Mutations in a nanobody against a Bacillota transposase

The target was a transposase sequence from Bacillota, possibly a single domain: MAKYSPEFKLHVVNEYLQGTLGYRLLAKKYQMSSPSPIKDWVRQYDQNGKSGLEPKENQGYTGEFKLNVLNSMKAPGASYSQTAIHFGISETGTIANWNAILLKEGGRGII

The starting nanobody, numbered sequentially rather than by an antibody scheme, was: QVQLQESGGGLVQAGGSLTLSCAVSGLTLSTSIIGWFRQAPGKEREFVAAINGDIDSTYYTDSVKGRFTISRDNAKNTVFLQMNSLKPEDTAVYYCAARGRGRELRVREADSYAYWGQGTQVTVSS

Predicted structure:
């Protein structure tokens, strides 16, 4: 069970974006024992936007992970469904979308 | 390459309204932070407003809250600044700017913005 909801994380990150409070004062405002989680959320947001604040099963995947998944699709008999199960991806449409982006834009579009 | 072009500036009487436009190319507004800054003669460039397209959040400096509204049209890839109840103190060159990757994540800070337009003059007469 996640300690903080994605909605709460996004709320705190948005307050940081406004520029009125730093990490320590934000942690104090929300009665957190440390500013470290807020620093992590800001970094995650900077990298992946709001999807980076979702639980791992629902957030955007790293480019390296996506490429590993697509490489496994090269095996004979591979399917999106079997691959999704193997890598713990909840929706087979996710892998199909990555493959379409790879074909259209190459590796740059995946990362 | 990223380009920003402002338009809509001009001369207006105090209490009047203007709408500024910022046409953006090379970026997708639904994943971008776009800001408006202004610089009055003899003064430093200051933050006015910003919009974060990823989360549809808007940000304003205190002096324009309630009078200015920032918005966007994704189909036209254009950001707007509606300026109502204009005051002579609003006279300035208005610049739109887009945040760059690896830059500061504080929307009020000019250092967060890598791409800048040429500016449009707004003059508010009493």
């Amino acid at each position: 069970m996640a300690k903080y909801s994605p909605e709460f994380k996004l709320h705190v990150v948005n307050e940081y974006l406004q520029g009125t409070l730093g990490y320590r004062l934000l942690a104090k405002k929300y009665q957190m024992s440390s500013p470290s989680p807020i620093k992590d959320w800001v970094r995650q947001y900077d990298q992946n936007g709001k999807s980076g604040l979702e639980p791992k099963e629902n957030q955007g995947y790293t480019g390296e992970f996506k490429l590993n998944v697509l490489n496994s699709m090269k095996a004979p008999g591979a399917s999106y469904s079997q691959t999704a199960i193997h890598f713990g991806i909840s929706e087979t449409g996710t892998i199909a979308n990555w493959n379409a982006i790879l074909l259209k834009e190459g590796g740059r579009g995946i990362i | 390459q990223v380009q920003l072009q402002e338009s809509g500036g001009g001369l207006v009487q105090a209490g009047g309204s203007l709408t500024l436009s910022c046409a953006v190319s090379g970026l997708t507004l639904s994943t971008s932070i776009i800001g408006w800054f202004r610089q009055a003669p003899g003064k430093e460039r200051e933050f006015v407003a910003a919009i974060n397209g990823d989360i549809d959040s808007t940000y304003y400096t205190d002096s324009v809250k309630g009078r200015f509204t920032i918005s966007r049209d994704n189909a036209k890839n254009t950001v707007f600044l509606q300026m109502n109840s204009l005051k002579p103190e609003d006279t300035a060159v208005y610049y739109c700017a887009a945040r760059g990757r690896g830059r500061e994540l504080r929307v009020r800070e000019a250092d967060s913005y890598a791409y800048w337009g040429q500016g449009t003059q707004v003059t508010v007469s009493s």

All structures and effects described here were computed with a structural model and remain unverified by experiment.

The first design combined p.Val107Tyr and p.Ala110Leu in the binder's CDR3 loop. Val107 lay against target Leu17, their backbones hydrogen-bonded, while Ala110 had no steady contact. Predicted affinity went up, and both mutations were kept. Tyr107 preserved the Leu17 contacts, packed against target Gln18 and hydrogen-bonded to target Asn14, which binder Tyr59 released. Leu110 made no steady contact, so the longer, polar-tipped tyrosine was the likelier contributor, although it was not tested alone.

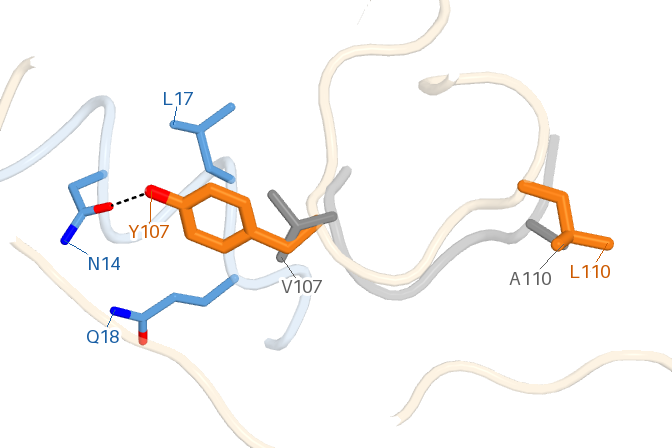
Mutations p.Val107Tyr and p.Ala110Leu with target Asn14, Leu17 and Gln18, showing old side chains in gray, new ones in orange and target residues in blue. Throughout, dashed lines are the polar contacts of just the one model drawn; the text goes by what most predictions agree on, which may be fewer bonds.

The second design paired p.Ser57Arg in CDR2 with p.Arg99Asn in CDR3. Ser57 hydrogen-bonded to target Asn14, and Arg99 formed a salt bridge with target Asp46. With these mutations, the complex was predicted to form far less readily than with the best design so far. No reliable pose emerged. Crowding near Asn14 or loss of the charge pair could each have been responsible.

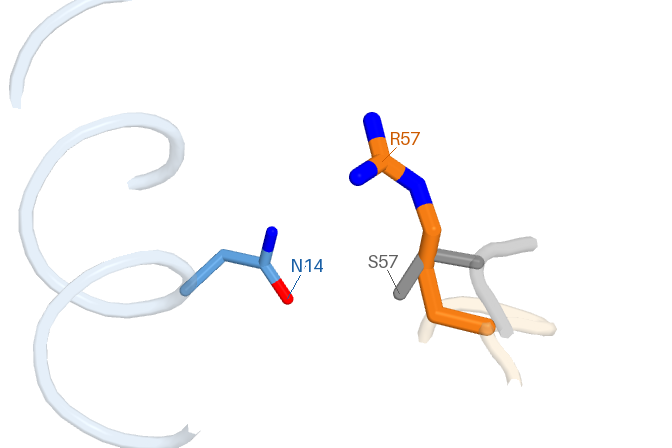
Mutation p.Ser57Arg with target Asn14.

Next came p.Ile55Tyr in CDR2 and p.Arg101Asn in CDR3. Ile55 rested on target Leu10 and Asn14, and Arg101 on target Gln47. There was reason to expect much weaker binding from this pair. Tyr55 added a hydrogen bond to target His11, but Asn101 only grazed target Asp46, and binder Asp54 and Ser57 each lost a hydrogen bond. The ring may have displaced CDR2, or asparagine may have been too short to replace arginine.

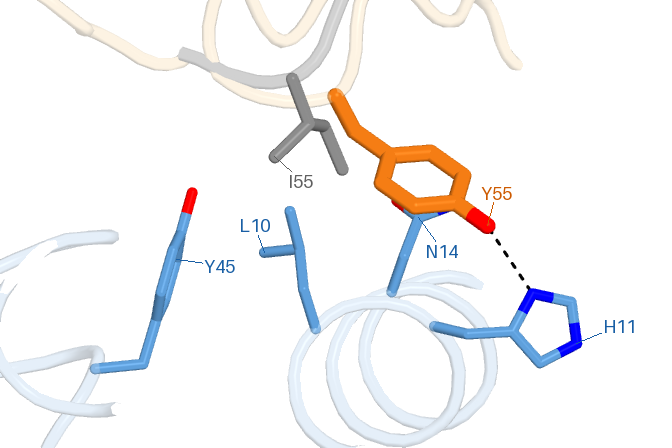
Mutation p.Ile55Tyr with target Leu10, His11, Asn14 and Tyr45.

The single mutation p.Asp54Asn altered a CDR2 residue that hydrogen-bonded to target Tyr45 and the backbone of target Lys50. Predicted affinity stood far below that of the best design so far. The model could not place the variant with confidence. Since asparagine is nearly the same shape, the site probably needed aspartate's negative charge or its two hydrogen-bond-accepting oxygens.

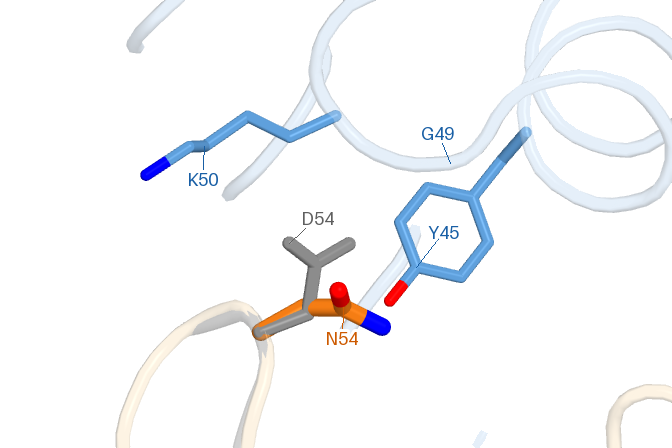
Mutation p.Asp54Asn with target Tyr45, Gly49 and Lys50.

Another design carried p.Asn52Pro and p.Ser57Lys in CDR2, replacing hydrogen-bond partners of target Tyr45 and Asn14, respectively. In predicted binding, the variant was severely impaired. Its position on the target was uncertain. Proline cannot reproduce the amide's hydrogen bond and constrains the backbone, while lysine is much longer than serine; either could have upset the loop.

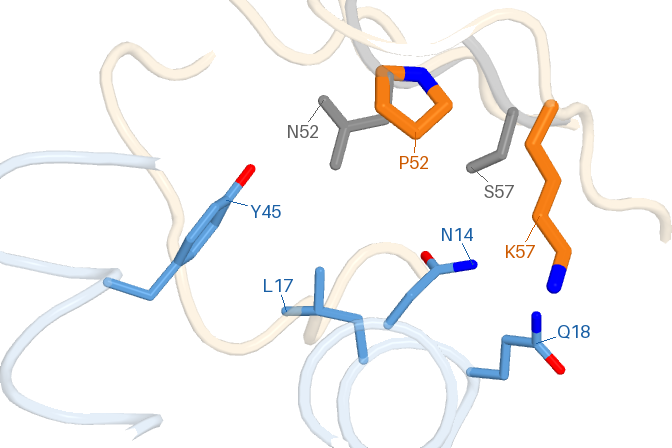
Mutations p.Asn52Pro and p.Ser57Lys with target Asn14, Leu17, Gln18 and Tyr45.

The mutation p.Glu104Thr replaced a CDR3 residue that only brushed target Tyr16. Against the target, this form was predicted to outperform the best design so far, and it was carried forward. Thr104 had no steady contact, but binder Arg106 gained a hydrogen bond to the Tyr16 backbone. The benefit was probably indirect, with a shorter, uncharged residue letting the loop settle differently.

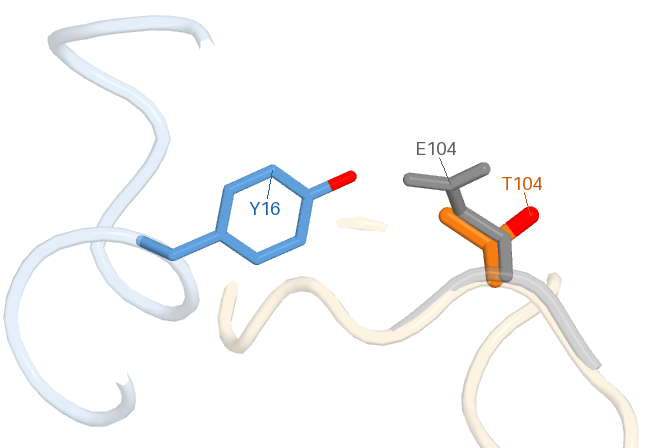
Mutation p.Glu104Thr with target Tyr16.

The following design introduced p.Asp54Met, where the aspartate now both packed against and hydrogen-bonded to target Tyr45 and Lys50. Predicted affinity dropped sharply. No dependable pose was found. Methionine offers a greasy surface but no comparable hydrogen bonding, and together with the asparagine result this suggested a need for the carboxylate itself.

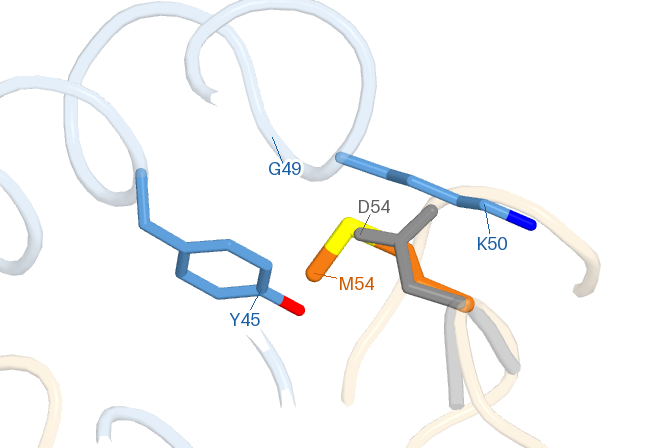
Mutation p.Asp54Met with target Tyr45, Gly49 and Lys50.

The pair p.Arg106Ile and p.Tyr107Ser changed adjacent CDR3 residues. Arg106 lay against target Tyr16 and Gly19 and bonded to the Tyr16 backbone, while Tyr107 engaged target Asn14, Leu17 and Gln18. The modelled complex formed far less readily after these mutations. The binder had no well-defined placement. Serine could hardly cover the surface that tyrosine had, a plausible cause, but the two effects were not separated.

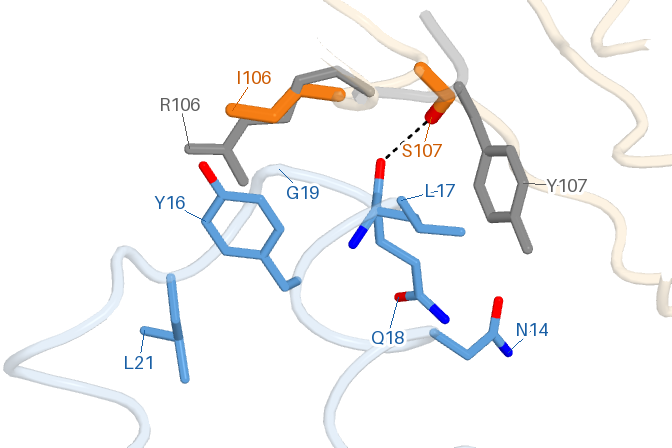
Mutations p.Arg106Ile and p.Tyr107Ser with target Asn14, Tyr16, Leu17, Gln18, Gly19 and Leu21.

Earlier in that loop, p.Gly102Tyr was combined with p.Arg103Asn. Gly102 hydrogen-bonded through its backbone to target Asp46, which Arg103 scarcely reached. The model gave reason to expect weaker binding. Both new residues made backbone hydrogen bonds to Asp46, and Tyr102 packed against target Gln47. Contacts shifted elsewhere, however, and the losses included binder Leu105's packing on target Leu17. The local gains may have come at the cost of the overall fit.

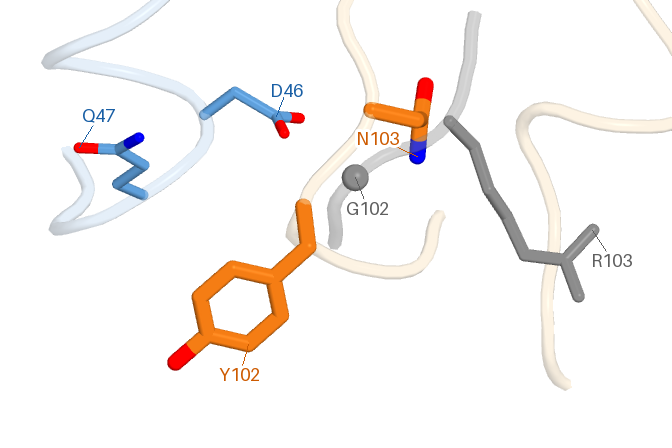
Mutations p.Gly102Tyr and p.Arg103Asn with target Asp46 and Gln47.

The next design made p.Arg106Thr alone, at the arginine beside target Tyr16 and Gly19. Its computed affinity stood well below that of the best design so far, by a large margin. Thr106 touched target Leu17 and Gly19 but lost Tyr16, and binder Asp54, Tyr59 and Arg101 lost hydrogen bonds to the target backbone. Threonine was perhaps too small and polar to cover this patch.

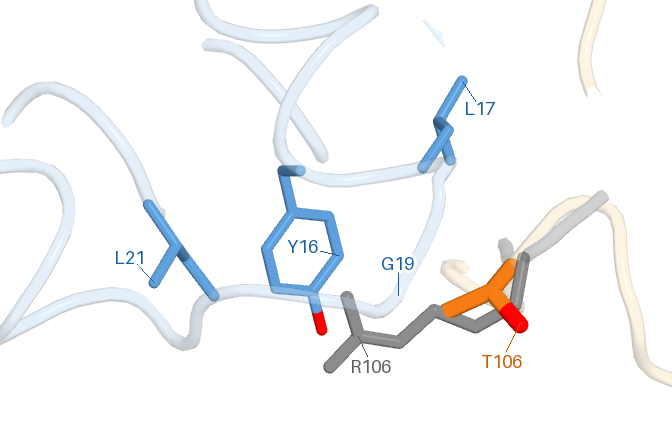
Mutation p.Arg106Thr with target Tyr16, Leu17, Gly19 and Leu21.

The mutation p.Gly102Asn added a side chain to the residue whose backbone bonded to target Asp46. Binding was predicted to be greatly impaired. That bond survived and no other contact changed, so the contacts did not explain the result. The loop may have depended on glycine's backbone freedom.

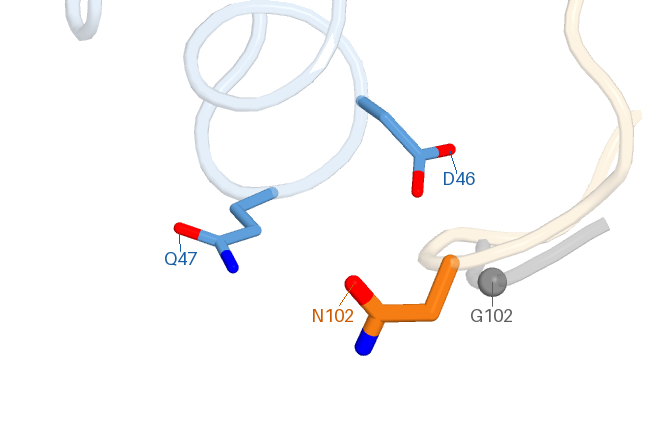
Mutation p.Gly102Asn with target Asp46 and Gln47.

A further design joined p.Ser57Leu in CDR2 to p.Gly100Leu in CDR3. Ser57 hydrogen-bonded to target Asn14, and Gly100 sat at the fringe of target Asp46. This form performed far worse in the model than the best design so far. It yielded no trustworthy pose. Both mutations put hydrophobic bulk near polar target residues, and either may have crowded the interface.

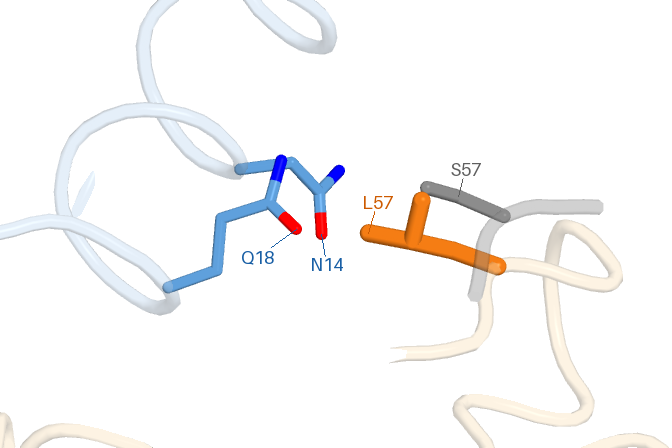
Mutation p.Ser57Leu with target Asn14 and Gln18.

With p.Arg99Glu, the charge was reversed on the binder's salt-bridge partner for target Asp46. Predicted affinity fell steeply. Glu99 sat close to Asp46, so repulsion between two carboxylates had probably replaced the attraction. As a single mutation, it gave direct support for a positive charge here.

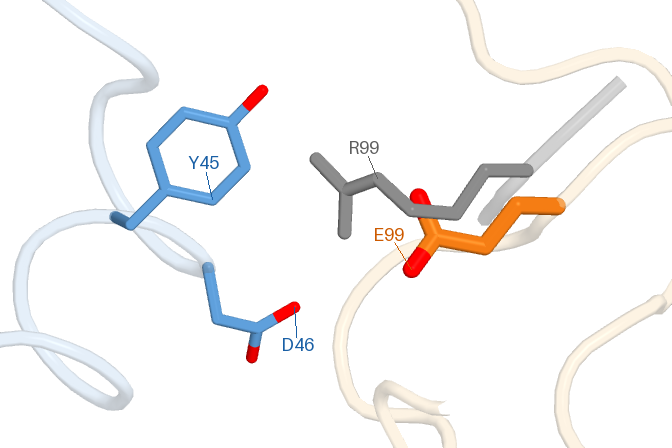
Mutation p.Arg99Glu with target Tyr45 and Asp46.

The mutations p.Ile55Gln and p.Gly102Arg were then tried together. Ile55 packed against target Leu10 and Asn14, and the Gly102 backbone bonded to target Asp46. The complex was expected to form much less readily. The model settled on no clear arrangement. Polar glutamine may have suited Leu10 poorly, and arginine may have restricted the loop despite its complementary charge to Asp46.

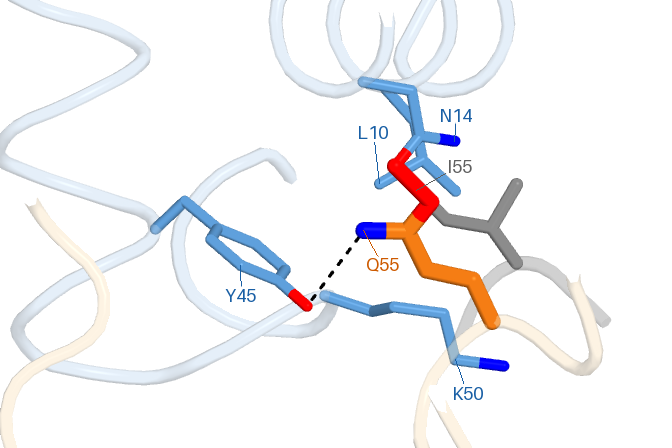
Mutation p.Ile55Gln with target Leu10, Asn14, Tyr45 and Lys50.

The mutation p.Gly102Lys placed a positive side chain at that same backbone contact with target Asp46. There was reason to expect weaker binding than from the best design so far. Lys102 lost the hydrogen bond and made only marginal contact with Asp46, while binder Leu105 slipped off target Val42. No salt bridge appeared, suggesting that loop shape mattered more here than charge.

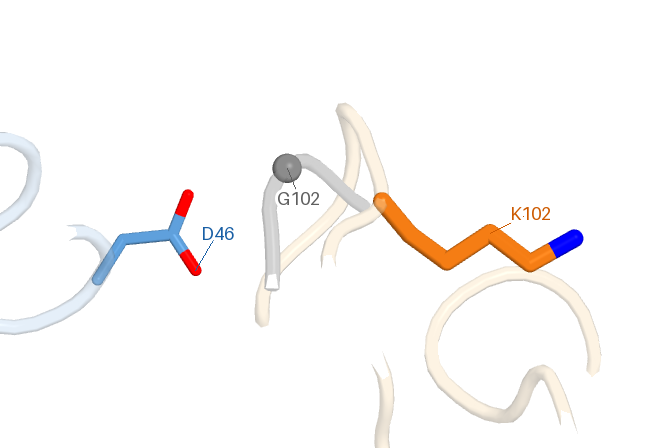
Mutation p.Gly102Lys with target Asp46.

Another design combined p.Gly102Asn with p.Arg106His, altering the residues facing target Asp46 and target Tyr16 and Gly19, respectively. Predicted affinity lay far beneath that of the best design so far. The pose could not be established. Asn102 had already been very costly alone, so little could be inferred about histidine.

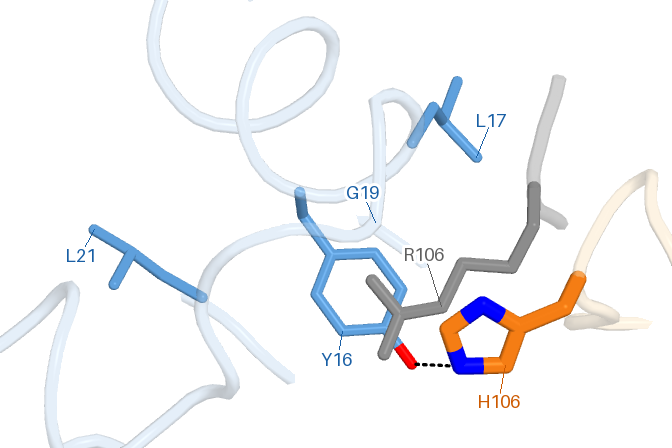
Mutation p.Arg106His with target Tyr16, Leu17, Gly19 and Leu21.

Next, p.Tyr59Trp in CDR2 accompanied p.Arg101Pro in CDR3. Tyr59 packed against target Gln18 and Arg101 against target Gln47, each also bonding to its partner's backbone. Modelled binding was heavily impaired. Trp59 kept the packing without the hydrogen bond, Pro101 left Gln47, and binder Ser57 lost its bond to target Asn14. Losing the tyrosine hydroxyl or the arginine's reach could each have contributed.

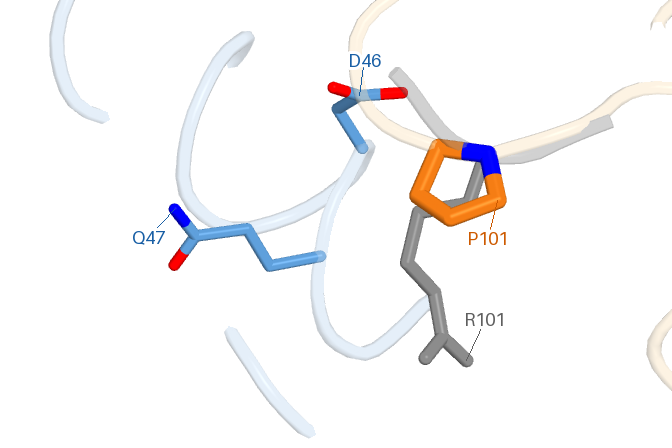
Mutation p.Arg101Pro with target Asp46 and Gln47.

The design with p.Ile33Ser in CDR1 and p.Arg99His in CDR3 changed a light contact with target Leu17 and Tyr45 and the salt bridge to target Asp46. It was predicted to perform far worse than the best design so far. Ser33 had no steady contact, His99 hardly reached Asp46, and binder Gly102 lost its bond to that aspartate. Histidine, shorter and mostly uncharged, was probably a poor substitute, although Ser33 may have shared the cost.

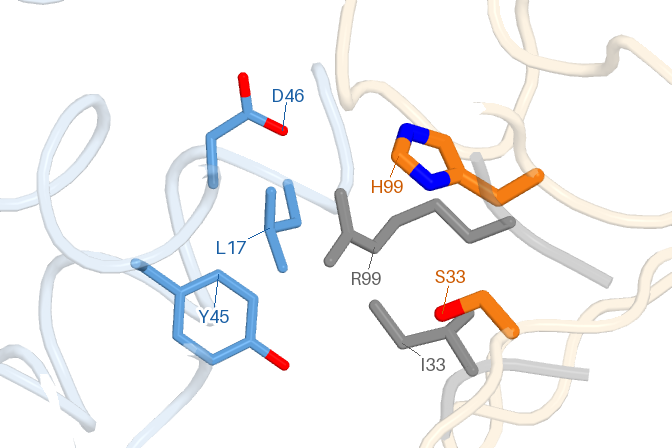
Mutations p.Arg99His and p.Ile33Ser with target Leu17, Tyr45 and Asp46.

The mutations p.Ile55Val and p.Arg106Ile were then combined. Ile55 lay on target Leu10 and Asn14, while Arg106 covered target Tyr16 and Gly19 and bonded to the Tyr16 backbone. Predicted affinity rose, and both were kept. Val55 held the same contacts, and Ile106 gave up the hydrogen bond but packed across Tyr16, Leu17 and Gly19. Better hydrophobic packing may have outweighed that loss and a few others elsewhere, though neither mutation was isolated. The result also pointed to Ser107 as the likelier problem in the earlier Ile106 design.

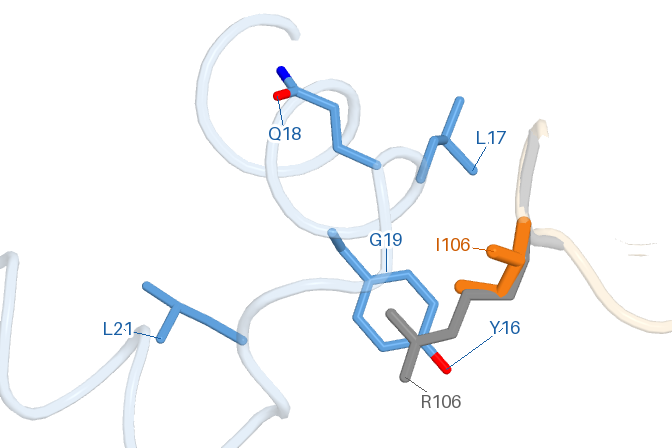
Mutation p.Arg106Ile with target Tyr16, Leu17, Gln18, Gly19 and Leu21.

That design was the best overall, carrying p.Ile55Val, p.Glu104Thr, p.Arg106Ile, p.Val107Tyr and p.Ala110Leu. It had a confidently modelled interface and was predicted to bind far better than the start. Its sequence was: QVQLQESGGGLVQAGGSLTLSCAVSGLTLSTSIIGWFRQAPGKEREFVAAINGDVDSTYYTDSVKGRFTISRDNAKNTVFLQMNSLKPEDTAVYYCAARGRGRTLIYRELDSYAYWGQGTQVTVSS

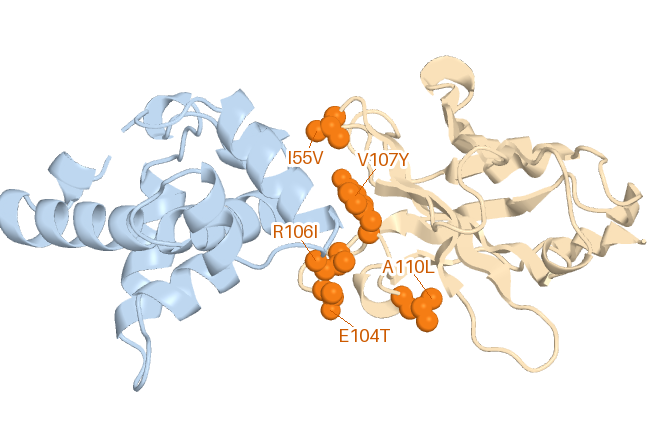
The whole final complex, with the target pale blue, the binder pale orange and side chains that differ from the start as orange spheres.

The predictions favored a binder that gripped two mostly helical patches. On the patch from target Leu10 to Gly19, they favored a modest aliphatic side chain at binder position 55, hydrophobic Leu105 and Ile106 around target Leu17, and Tyr59 and Tyr107 to combine packing with hydrogen bonds to target Asn14. Binder Arg108 added bonds to the target backbone. On the patch from target Tyr45 to Lys50, they favored binder Asn52 and Asp54 as hydrogen-bond partners for Tyr45, positive Arg99 opposite target Asp46, long Arg101 along target Gln47, and glycine at 102. Just off the interface, threonine was preferred to glutamate at binder position 104.

The predictions argued against removing the carboxylate at binder position 54, reversing the charge at 99, adding a side chain at 102 or placing threonine at 106. Large residues at 57, serine at 107 and replacements for Arg101 also fared poorly, but were only tested alongside other mutations.